The target is 5-hydroxyisourate hydrolase.

Target sequence: MSISVRVIDSTNGRPVADLAVTLHARENGSWPAVARSRTDSAGKIGSICDEALSYGSYRLVFDTGEYFAERAVDSLYTEVIVSLHHPGDPSDLHVPLLLSPFSYTTYRGFVPETVPAEKV

Starting binder sequence: GFRETERFTVPGKKGMIATLEAIYLQNNGVLQVAFVITMDATALSFEEEEALIARLMVTQKEYDKKLAKAKTLKEAKKLIRELLAAYEKALNQ

Folding the sequences together gives this model.
Amino acid sequence: MSISVRVIDSTNGRPVADLAVTLHARENGSWPAVARSRTDSAGKIGSICDEALSYGSYRLVFDTGEYFAERAVDSLYTEVIVSLHHPGDPSDLHVPLLLSPFSYTTYRGFVPETVPAEKV
Amino acid sequence: GFRETERFTVPGKKGMIATLEAIYLQNNGVLQVAFVITMDATALSFEEEEALIARLMVTQKEYDKKLAKAKTLKEAKKLIRELLAAYEKALNQ
């Protein structure tokens, strides 16, 4: 896996399902989209890109304005953009988003070396 | 309209440093306040991250409510200072 995502509505603690997320990679001064997915019923994308990501600069774009607009909720941000430097570390990046109409919290985590029981 | 931003750094345990950006928007006499918190939490274990998310959600919800009621820039800035203190506590538990 290369990047995982988890989106939670911080007003009620529930997952944000069916939210579009696009990954862009920097390429020669431009930012082509290299992957797109939607959060599942648990608010997660387990791996946004099936291919291993190389060292470089990336952006995750969360289509949060569309999400709130479809629900007739006023919001400030048309989208949320998380800029990432991938250091070439073999660890997977994990990006949670705690989302409200006028605020958000995000952070970058790595999945540590601890391996799930079914995978070594 | 009017737009002002403030940025703060907030220290956390295990060398974490978070950034809080506050955005104050006033259009047609109506004040709107937003805030964004970003950080690098790669030093946390999975269990520590889950506990942190829970604390951050409580704090974010509380201050979303308080800031929605602020009528003046002075009130909003006071609430942002309170949010900073609450967030620092959450990052160091």
């Amino acid at each position: 896996m290369s990047i995982s995502v988890r989106v939670i509505d911080s007003t009620n603690g529930r997952p944000v399902a069916d939210l579009a997320v696009t990954l862009h990679a920097r390429e020669n001064g431009s930012w082509p989209a290299v992957a797109r997915s939607r959060t599942d019923s648990a608010g997660k994308i387990g791996s946004i890109c099936d291919e291993a990501l190389s060292y470089g600069s990336y952006r995750l774009v969360f289509d949060t304005g569309e999400y709130f607009a479809e629900r007739a909720v006023d919001s400030l941000y048309t989208e949320v953009i998380v800029s990432l430097h991938h250091p070439g570390d073999p660890s997977d990046l994990h990006v949670p988003l705690l989302l409200s109409p006028f605020s958000y919290t995000t952070y970058r985590g790595f999945v540590p070396e601890t391996v799930p029981a079914e995978k070594v | 309209g009017f737009r002002e931003t403030e940025r703060f750094t907030v220290p956390g345990k295990k060398g974490m440093i978070a950034t809080l950006e506050a955005i104050y928007l006033q259009n047609n006499g109506v004040l709107q306040v937003a805030f964004v918190i970003t950080m690098d939490a790669t030093a946390l274990s999975f269990e520590e991250e889950e506990a942190l998310i829970a604390r951050l959600m409580v704090t974010q919800k509380e201050y979303d409510k308080k800031l929605a009621k602020a009528k003046t820039l002075k009130e909003a800035k006071k609430l942002i200072r309170e949010l900073l203190a609450a967030y620092e506590k959450a990052l160091n538990q």

All structures and outcomes described here were predicted by computation, and none was measured in an experiment.

## Variant 1: positions 60 and 64

Methionine in place of Gln60 and alanine in place of Asp64 were disfavored by the calculation relative to the starting design, which remained the reference. Both original residues, on the binder's first helix, hydrogen-bonded to target Ser100 and Ser103, and Gln60 also reached Ser10, Thr105 and the Leu98 backbone. The variant could not be placed reliably, plausibly because nonpolar side chains cannot sustain this network.

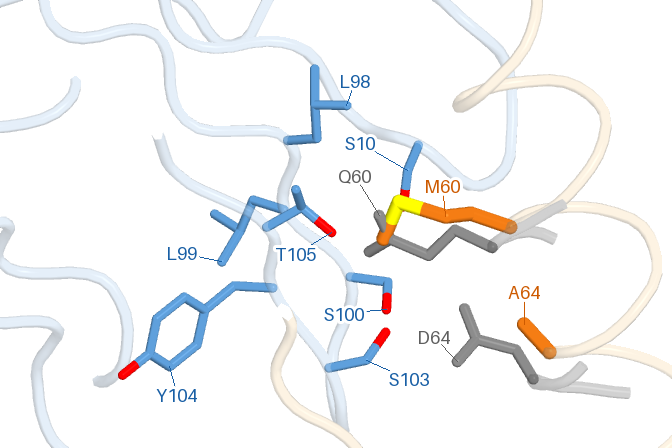
Methionine in place of Gln60 and alanine in place of Asp64, with old side chains gray, new ones orange, and target residues including Ser100 and Ser103 blue. Only one of the repeated predictions is pictured each time, with dashes for its possible hydrogen bonds; the text counts only contacts that most of the models share.

## Variant 2: positions 25 and 42

Tryptophan in place of Leu25 and phenylalanine in place of Thr42 left predicted binding about the same and were not kept. On the second strand, tryptophan lay against target Leu76 as leucine had. Loop residue 42 lost its backbone hydrogen bond to target Arg108 and only grazed Phe110, a loss that new helix contacts may have offset.

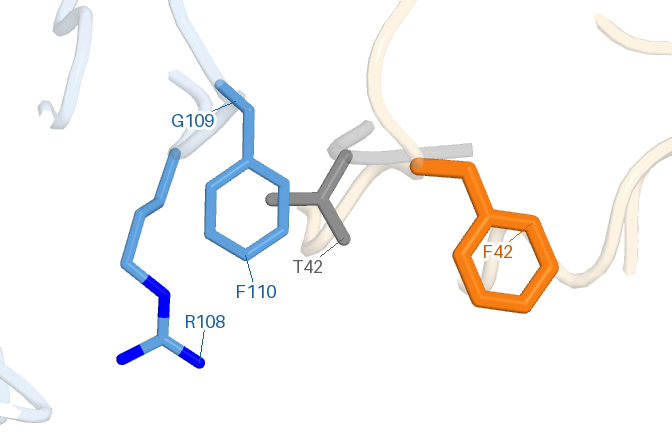
Phenylalanine in place of Thr42, with target Arg108, Gly109 and Phe110.

## Variant 3: positions 34 and 35

With threonine in place of Ala34 and tyrosine in place of Phe35, the binder was predicted to bind more weakly. In its third strand, Ala34 had rested on target Tyr77, while Phe35 paired with the backbone of target Phe102 and Tyr104. Larger, more polar groups may fit poorly here, but no dependable structure emerged to show this.

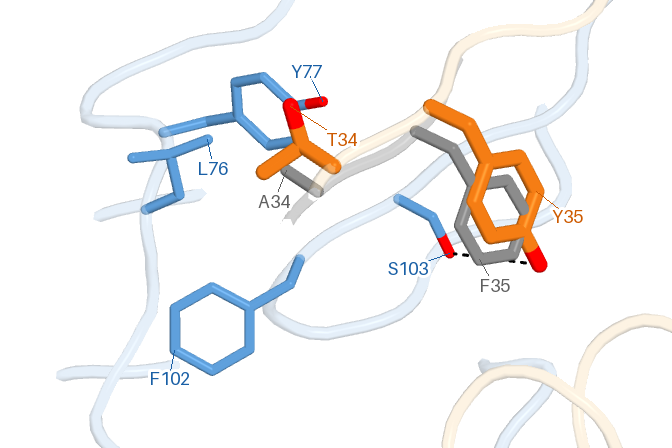
Threonine in place of Ala34 and tyrosine in place of Phe35, with target Tyr77 and Phe102.

## Variant 4: positions 36 and 40

Serine in place of Val36 and asparagine in place of Asp40 were strongly favored by the calculation, and this variant became the reference. Valine had touched target Tyr77 and Tyr104. Serine touched only Tyr104, and the neighboring binder Phe35 gained a backbone hydrogen bond to Tyr77, perhaps because the smaller side chain left room for the tyrosine. Further along the strand, Asn40 gave up the salt bridge to target Arg108. Neither mutation was tested alone.

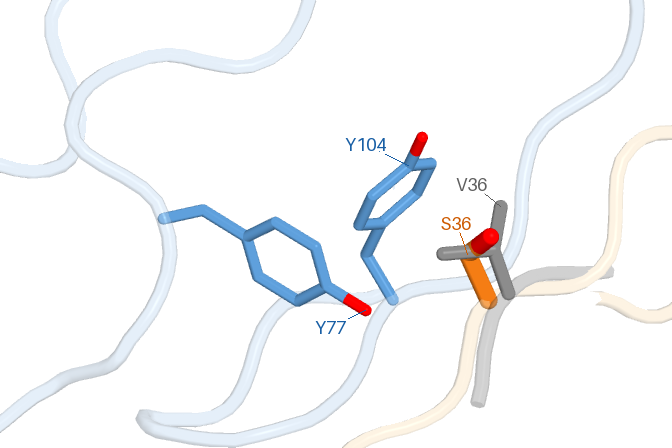
Serine in place of Val36, with target Tyr77 and Tyr104.

## Variant 5: positions 23, 35 and 40

Phenylalanine in place of Ile23, glutamine in place of Phe35 and methionine in place of Asn40 gave much weaker predicted binding. Among these strand residues, Phe23 only brushed target Leu76, Gln35 kept its backbone bonds and added a hydrogen bond to Ser103, and Met40 lay along Arg108. The cost may have come from removing the ring at 35, or from binder Gln60 losing its hydrogen bonds to target Ser10 and Leu98.

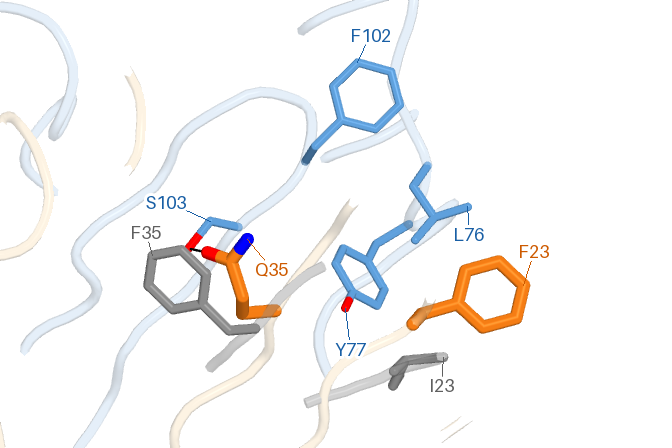
Glutamine in place of Phe35 and phenylalanine in place of Ile23, with target Leu76 and Ser103.

## Variant 6: positions 49 and 60

The calculation strongly disfavored valine in place of Glu49 together with tyrosine in place of Gln60. Valine preserved the helix's contact with target Tyr107. Tyrosine bonded to target Ser103 and the Tyr104 backbone, but lacked glutamine's hydrogen bonds to Ser10, Thr105 and Leu98. A compact amide, with separate donor and acceptor atoms, probably serves this cluster of hydroxyls better than a bulky phenol.

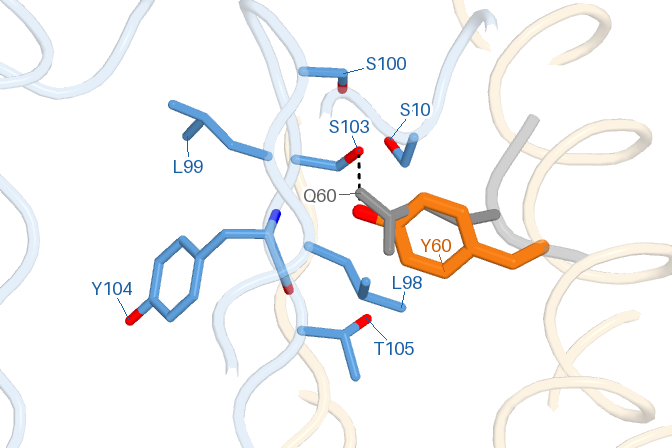
Tyrosine in place of Gln60, with target Ser10, Ser103, Tyr104 and Thr105.

## Variant 7: positions 10 and 37

A binder with isoleucine in place of Val10 and leucine in place of Ile37 was predicted to bind more tightly and became the reference. Position 10, on the first strand, had no lasting target contact in either form. Leu37 retained the backbone pairing with target Tyr104 and Thr106 and the packing against Thr105. Binder Leu25 regained target Leu76 while binder Tyr87 lost its bond to Thr105, so the contacts offered no clear explanation.

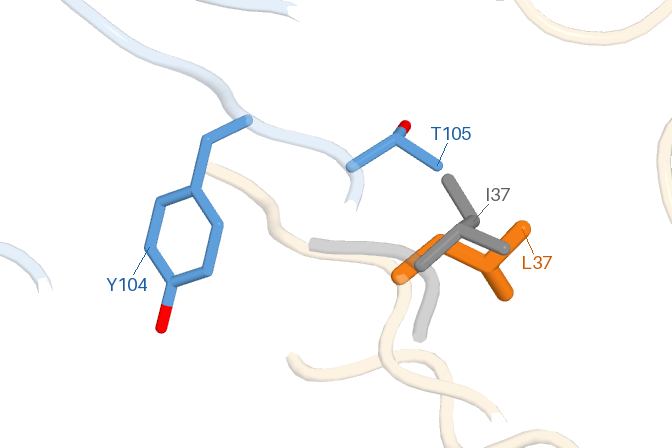
Leucine in place of Ile37, with target Tyr104 and Thr105.

## Variant 8: positions 38, 46 and 64

Leucine in place of Thr38, asparagine in place of Phe46 and arginine in place of Asp64 were heavily disfavored by the calculation. Strand residue 38 still met target Thr106, and helix residue 46 still lacked a stable partner. Arginine traded aspartate's hydrogen bonds with target Ser100 and Ser103 for packing and a backbone bond at Phe102. Losing a carboxylate suited to both hydroxyls was the likeliest cause.

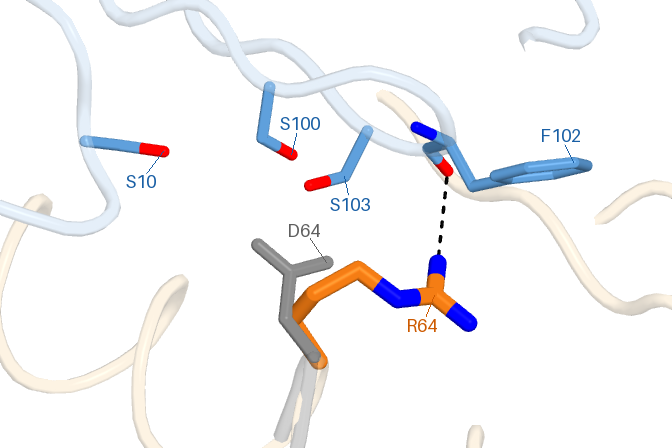
Arginine in place of Asp64, with target Ser100, Phe102 and Ser103.

## Variant 9: positions 40 and 53

Aspartate in place of Asn40 and leucine in place of Ile53 made no appreciable difference to the prediction, so the reference stood. Aspartate only skimmed target Arg108. On the helix, leucine kept target Leu98 and exchanged Pro96 for Tyr107, one hydrophobic contact for another. A new backbone bond from binder Ala41 to target Arg108 brought no evident net benefit.

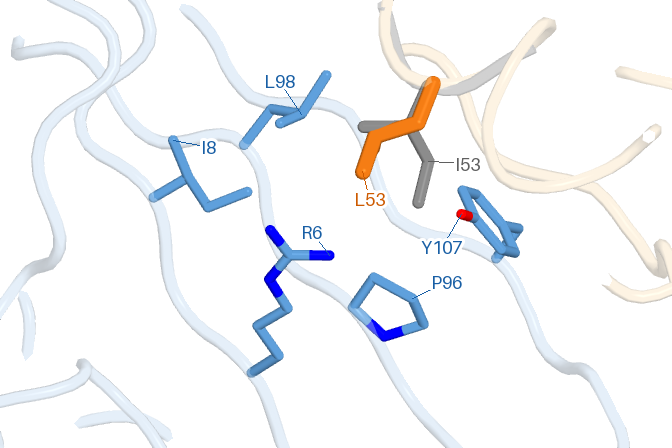
Leucine in place of Ile53, with target Pro96, Leu98 and Tyr107.

## Variant 10: positions 42 and 57

The calculation was largely indifferent to arginine in place of Thr42 and leucine in place of Met57, and neither was retained. Arg42 gave the loop a backbone bond to target Arg108. Leu57 stayed against target Ser10 and left Gly13 for the nonpolar Ile8 and Leu98. Binder Ile53 meanwhile lost Leu98, suggesting that helix packing was merely redistributed.

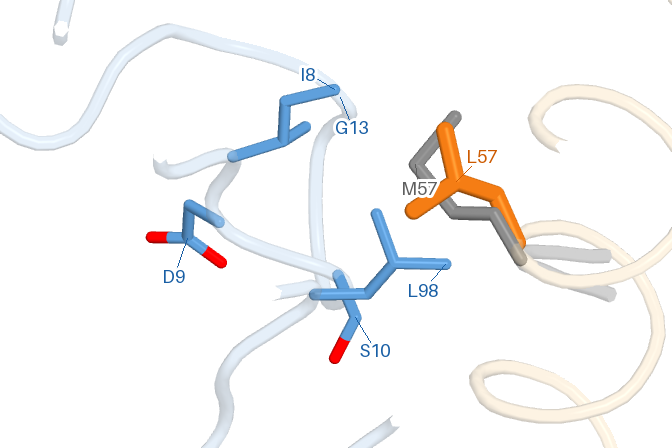
Leucine in place of Met57, with target Ile8, Ser10, Gly13 and Leu98.

## Variant 11: positions 37, 46 and 49

Phenylalanine in place of Leu37, leucine in place of Phe46 and glutamine in place of Glu49 were about neutral in the calculation and were not carried forward. Phe37 reproduced leucine's strand contacts, and Leu46 hardly reached target Val111. Gln49 added hydrogen bonds with target Tyr107 and Phe110, but binder Glu50 lost its salt bridge to target Arg6, possibly cancelling the gain.

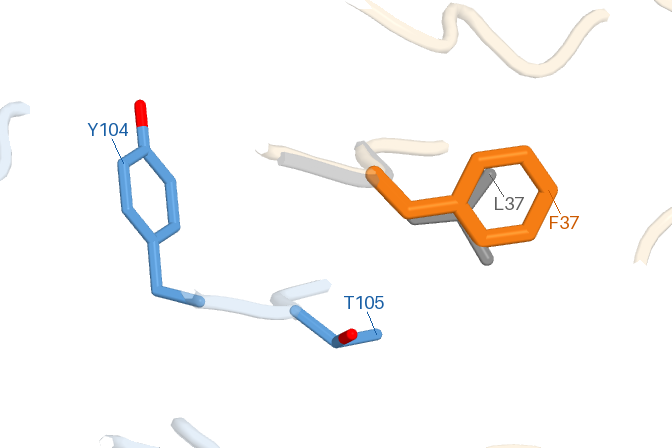
Phenylalanine in place of Leu37, with target Tyr104 and Thr105.

## Variant 12: positions 44, 46 and 56

With serine in place of Leu44, lysine in place of Phe46 and alanine in place of Leu56, predicted binding was essentially unchanged, and the reference stayed. Ser44 in the loop and Lys46 in the helix gained only glancing contacts with target Pro112 and Val111. Leu56 had scarcely touched target Leu98 and Thr105, which may explain why shortening it was tolerated.

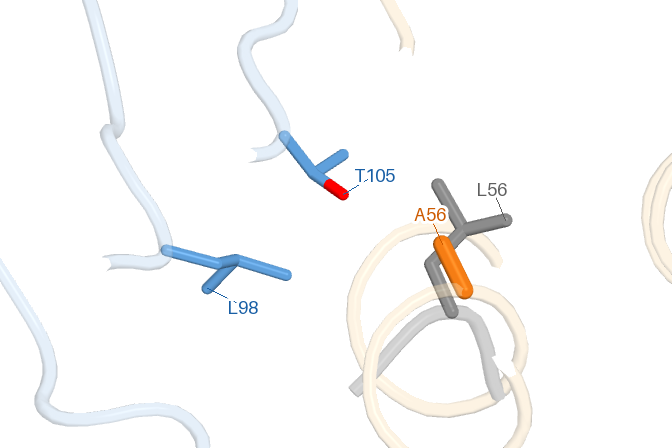
Alanine in place of Leu56, with target Leu98 and Thr105.

## Variant 13: positions 34 and 50

The variant with lysine in place of Ala34 and glutamine in place of Glu50 was predicted to bind far more weakly. Lysine kept alanine's target neighbors, Leu76, Tyr77 and Phe102, bringing a charge to a largely nonpolar patch, and binder Phe35 lost its bond to Tyr77. Neutral Gln50 forfeited the salt bridge to target Arg6. Either mutation could have been responsible.

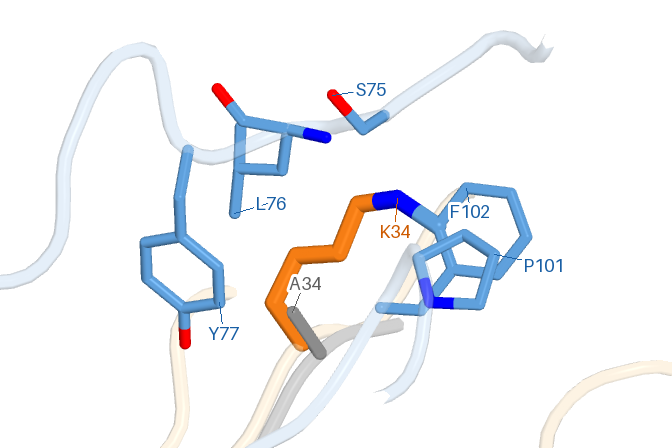
Lysine in place of Ala34, with target Leu76, Tyr77 and Phe102.

## Variant 14: positions 56 and 64

Tyrosine in place of Leu56 and asparagine in place of Asp64 were strongly disfavored by the calculation. No trustworthy bound arrangement was obtained, leaving the cause uncertain. Asparagine may accept hydrogen bonds from target Ser100 and Ser103 less well than aspartate, or tyrosine may be too large for the space near target Leu98 and Thr105.

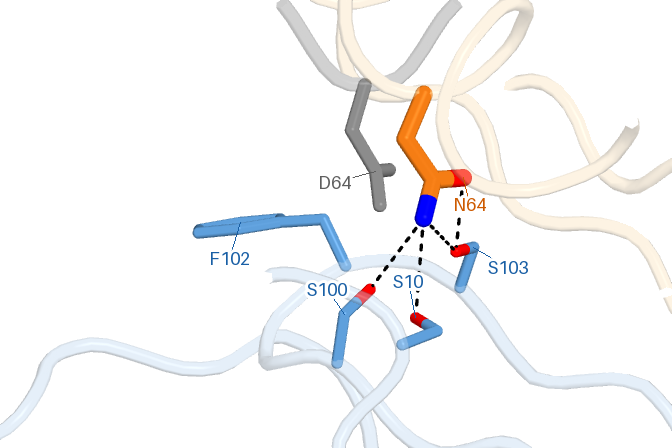
Asparagine in place of Asp64, with target Ser100 and Ser103.

## Variant 15: positions 35 and 41

Isoleucine in place of Phe35 and glutamate in place of Ala41 greatly weakened predicted binding. Ile35 kept the strand's contacts, and Glu41 in the loop formed a salt bridge with target Arg108. However, binder Ile23, Gln60 and Lys61 lost packing against target Leu76, Ser10 and Thr11, respectively. The phenylalanine ring may help hold strand and helix in position.

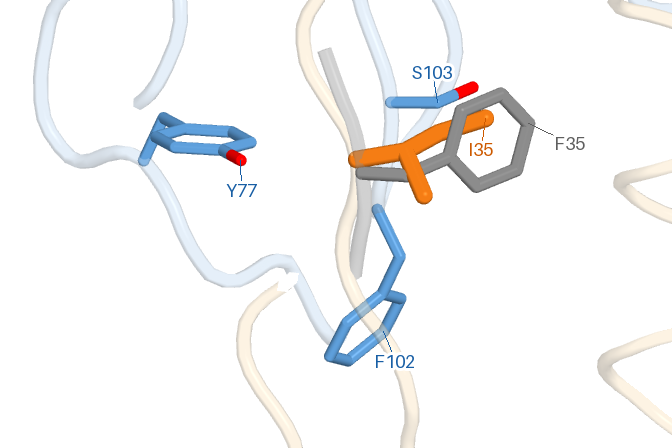
Isoleucine in place of Phe35, with target Tyr77, Phe102 and Ser103.

## Variant 16: positions 40, 49 and 53

The calculation favored the combination of aspartate in place of Asn40, glutamine in place of Glu49 and leucine in place of Ile53, making it the reference. Asp40 formed a salt bridge with target Arg108, Gln49 hydrogen-bonded with target Tyr107 and the Phe110 backbone, and Leu53 added target Tyr107 to Pro96 and Leu98. Only Gln49 separated this design from variant 9, yet variant 11 had carried it without net gain, so its benefit apparently depended on the accompanying residues.

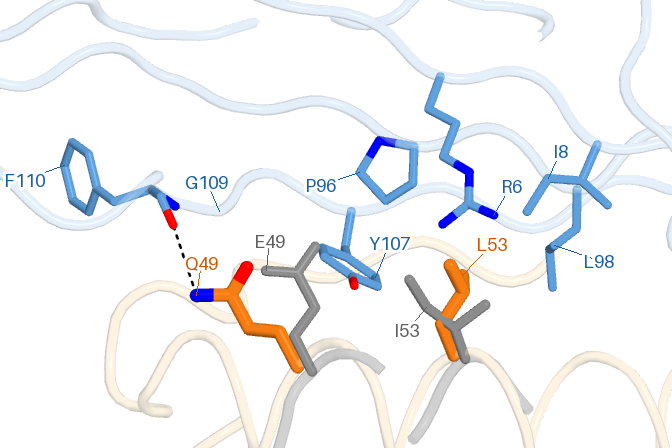
Leucine in place of Ile53 and glutamine in place of Glu49, with target Pro96, Leu98, Tyr107 and Phe110.

## What the target wants from a binder

Variant 16 was the best overall and was predicted to bind far more tightly than the start. It carried Ile10, Ser36, Leu37, Gln49 and Leu53, with position 40 back at aspartate.

Final binder sequence: GFRETERFTIPGKKGMIATLEAIYLQNNGVLQVAFSLTMDATALSFEEQEALLARLMVTQKEYDKKLAKAKTLKEAKKLIRELLAAYEKALNQ

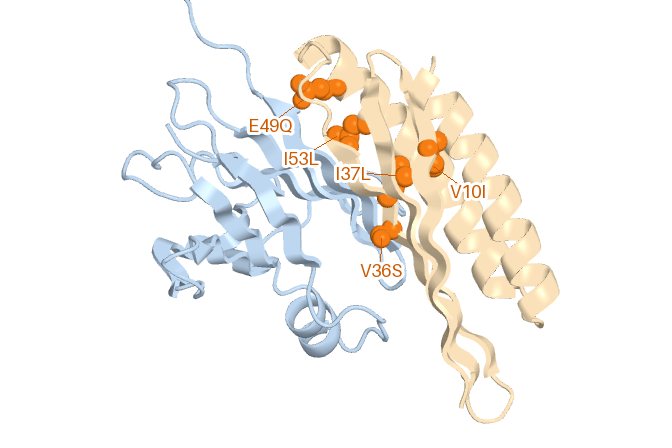
The final complex, with the target pale blue, the binder pale orange, and side chains that differ from the start as orange spheres.

The predictions favored a binder whose residues 35 to 41 paired backbone to backbone with the target strand from Phe102 to Arg108. Small side chains at 34 and 36 and phenylalanine at 35 suited the region around target Tyr77, while position 37 accepted several hydrophobic residues. On the helix, the preferred arrangement set Gln60 and Asp64 among the target's hydroxyls, Leu53 on its nonpolar patch and Gln49 beside Tyr107, with Asp40 on the strand and Glu50 on the helix each facing a target arginine.

Binder positions 25, 42, 44 and 46 appeared more tolerant. The calculation disfavored every variant that replaced Phe35, Gln60 or Asp64 or enlarged Ala34, so these are the mutations to avoid, although each was tested only alongside others.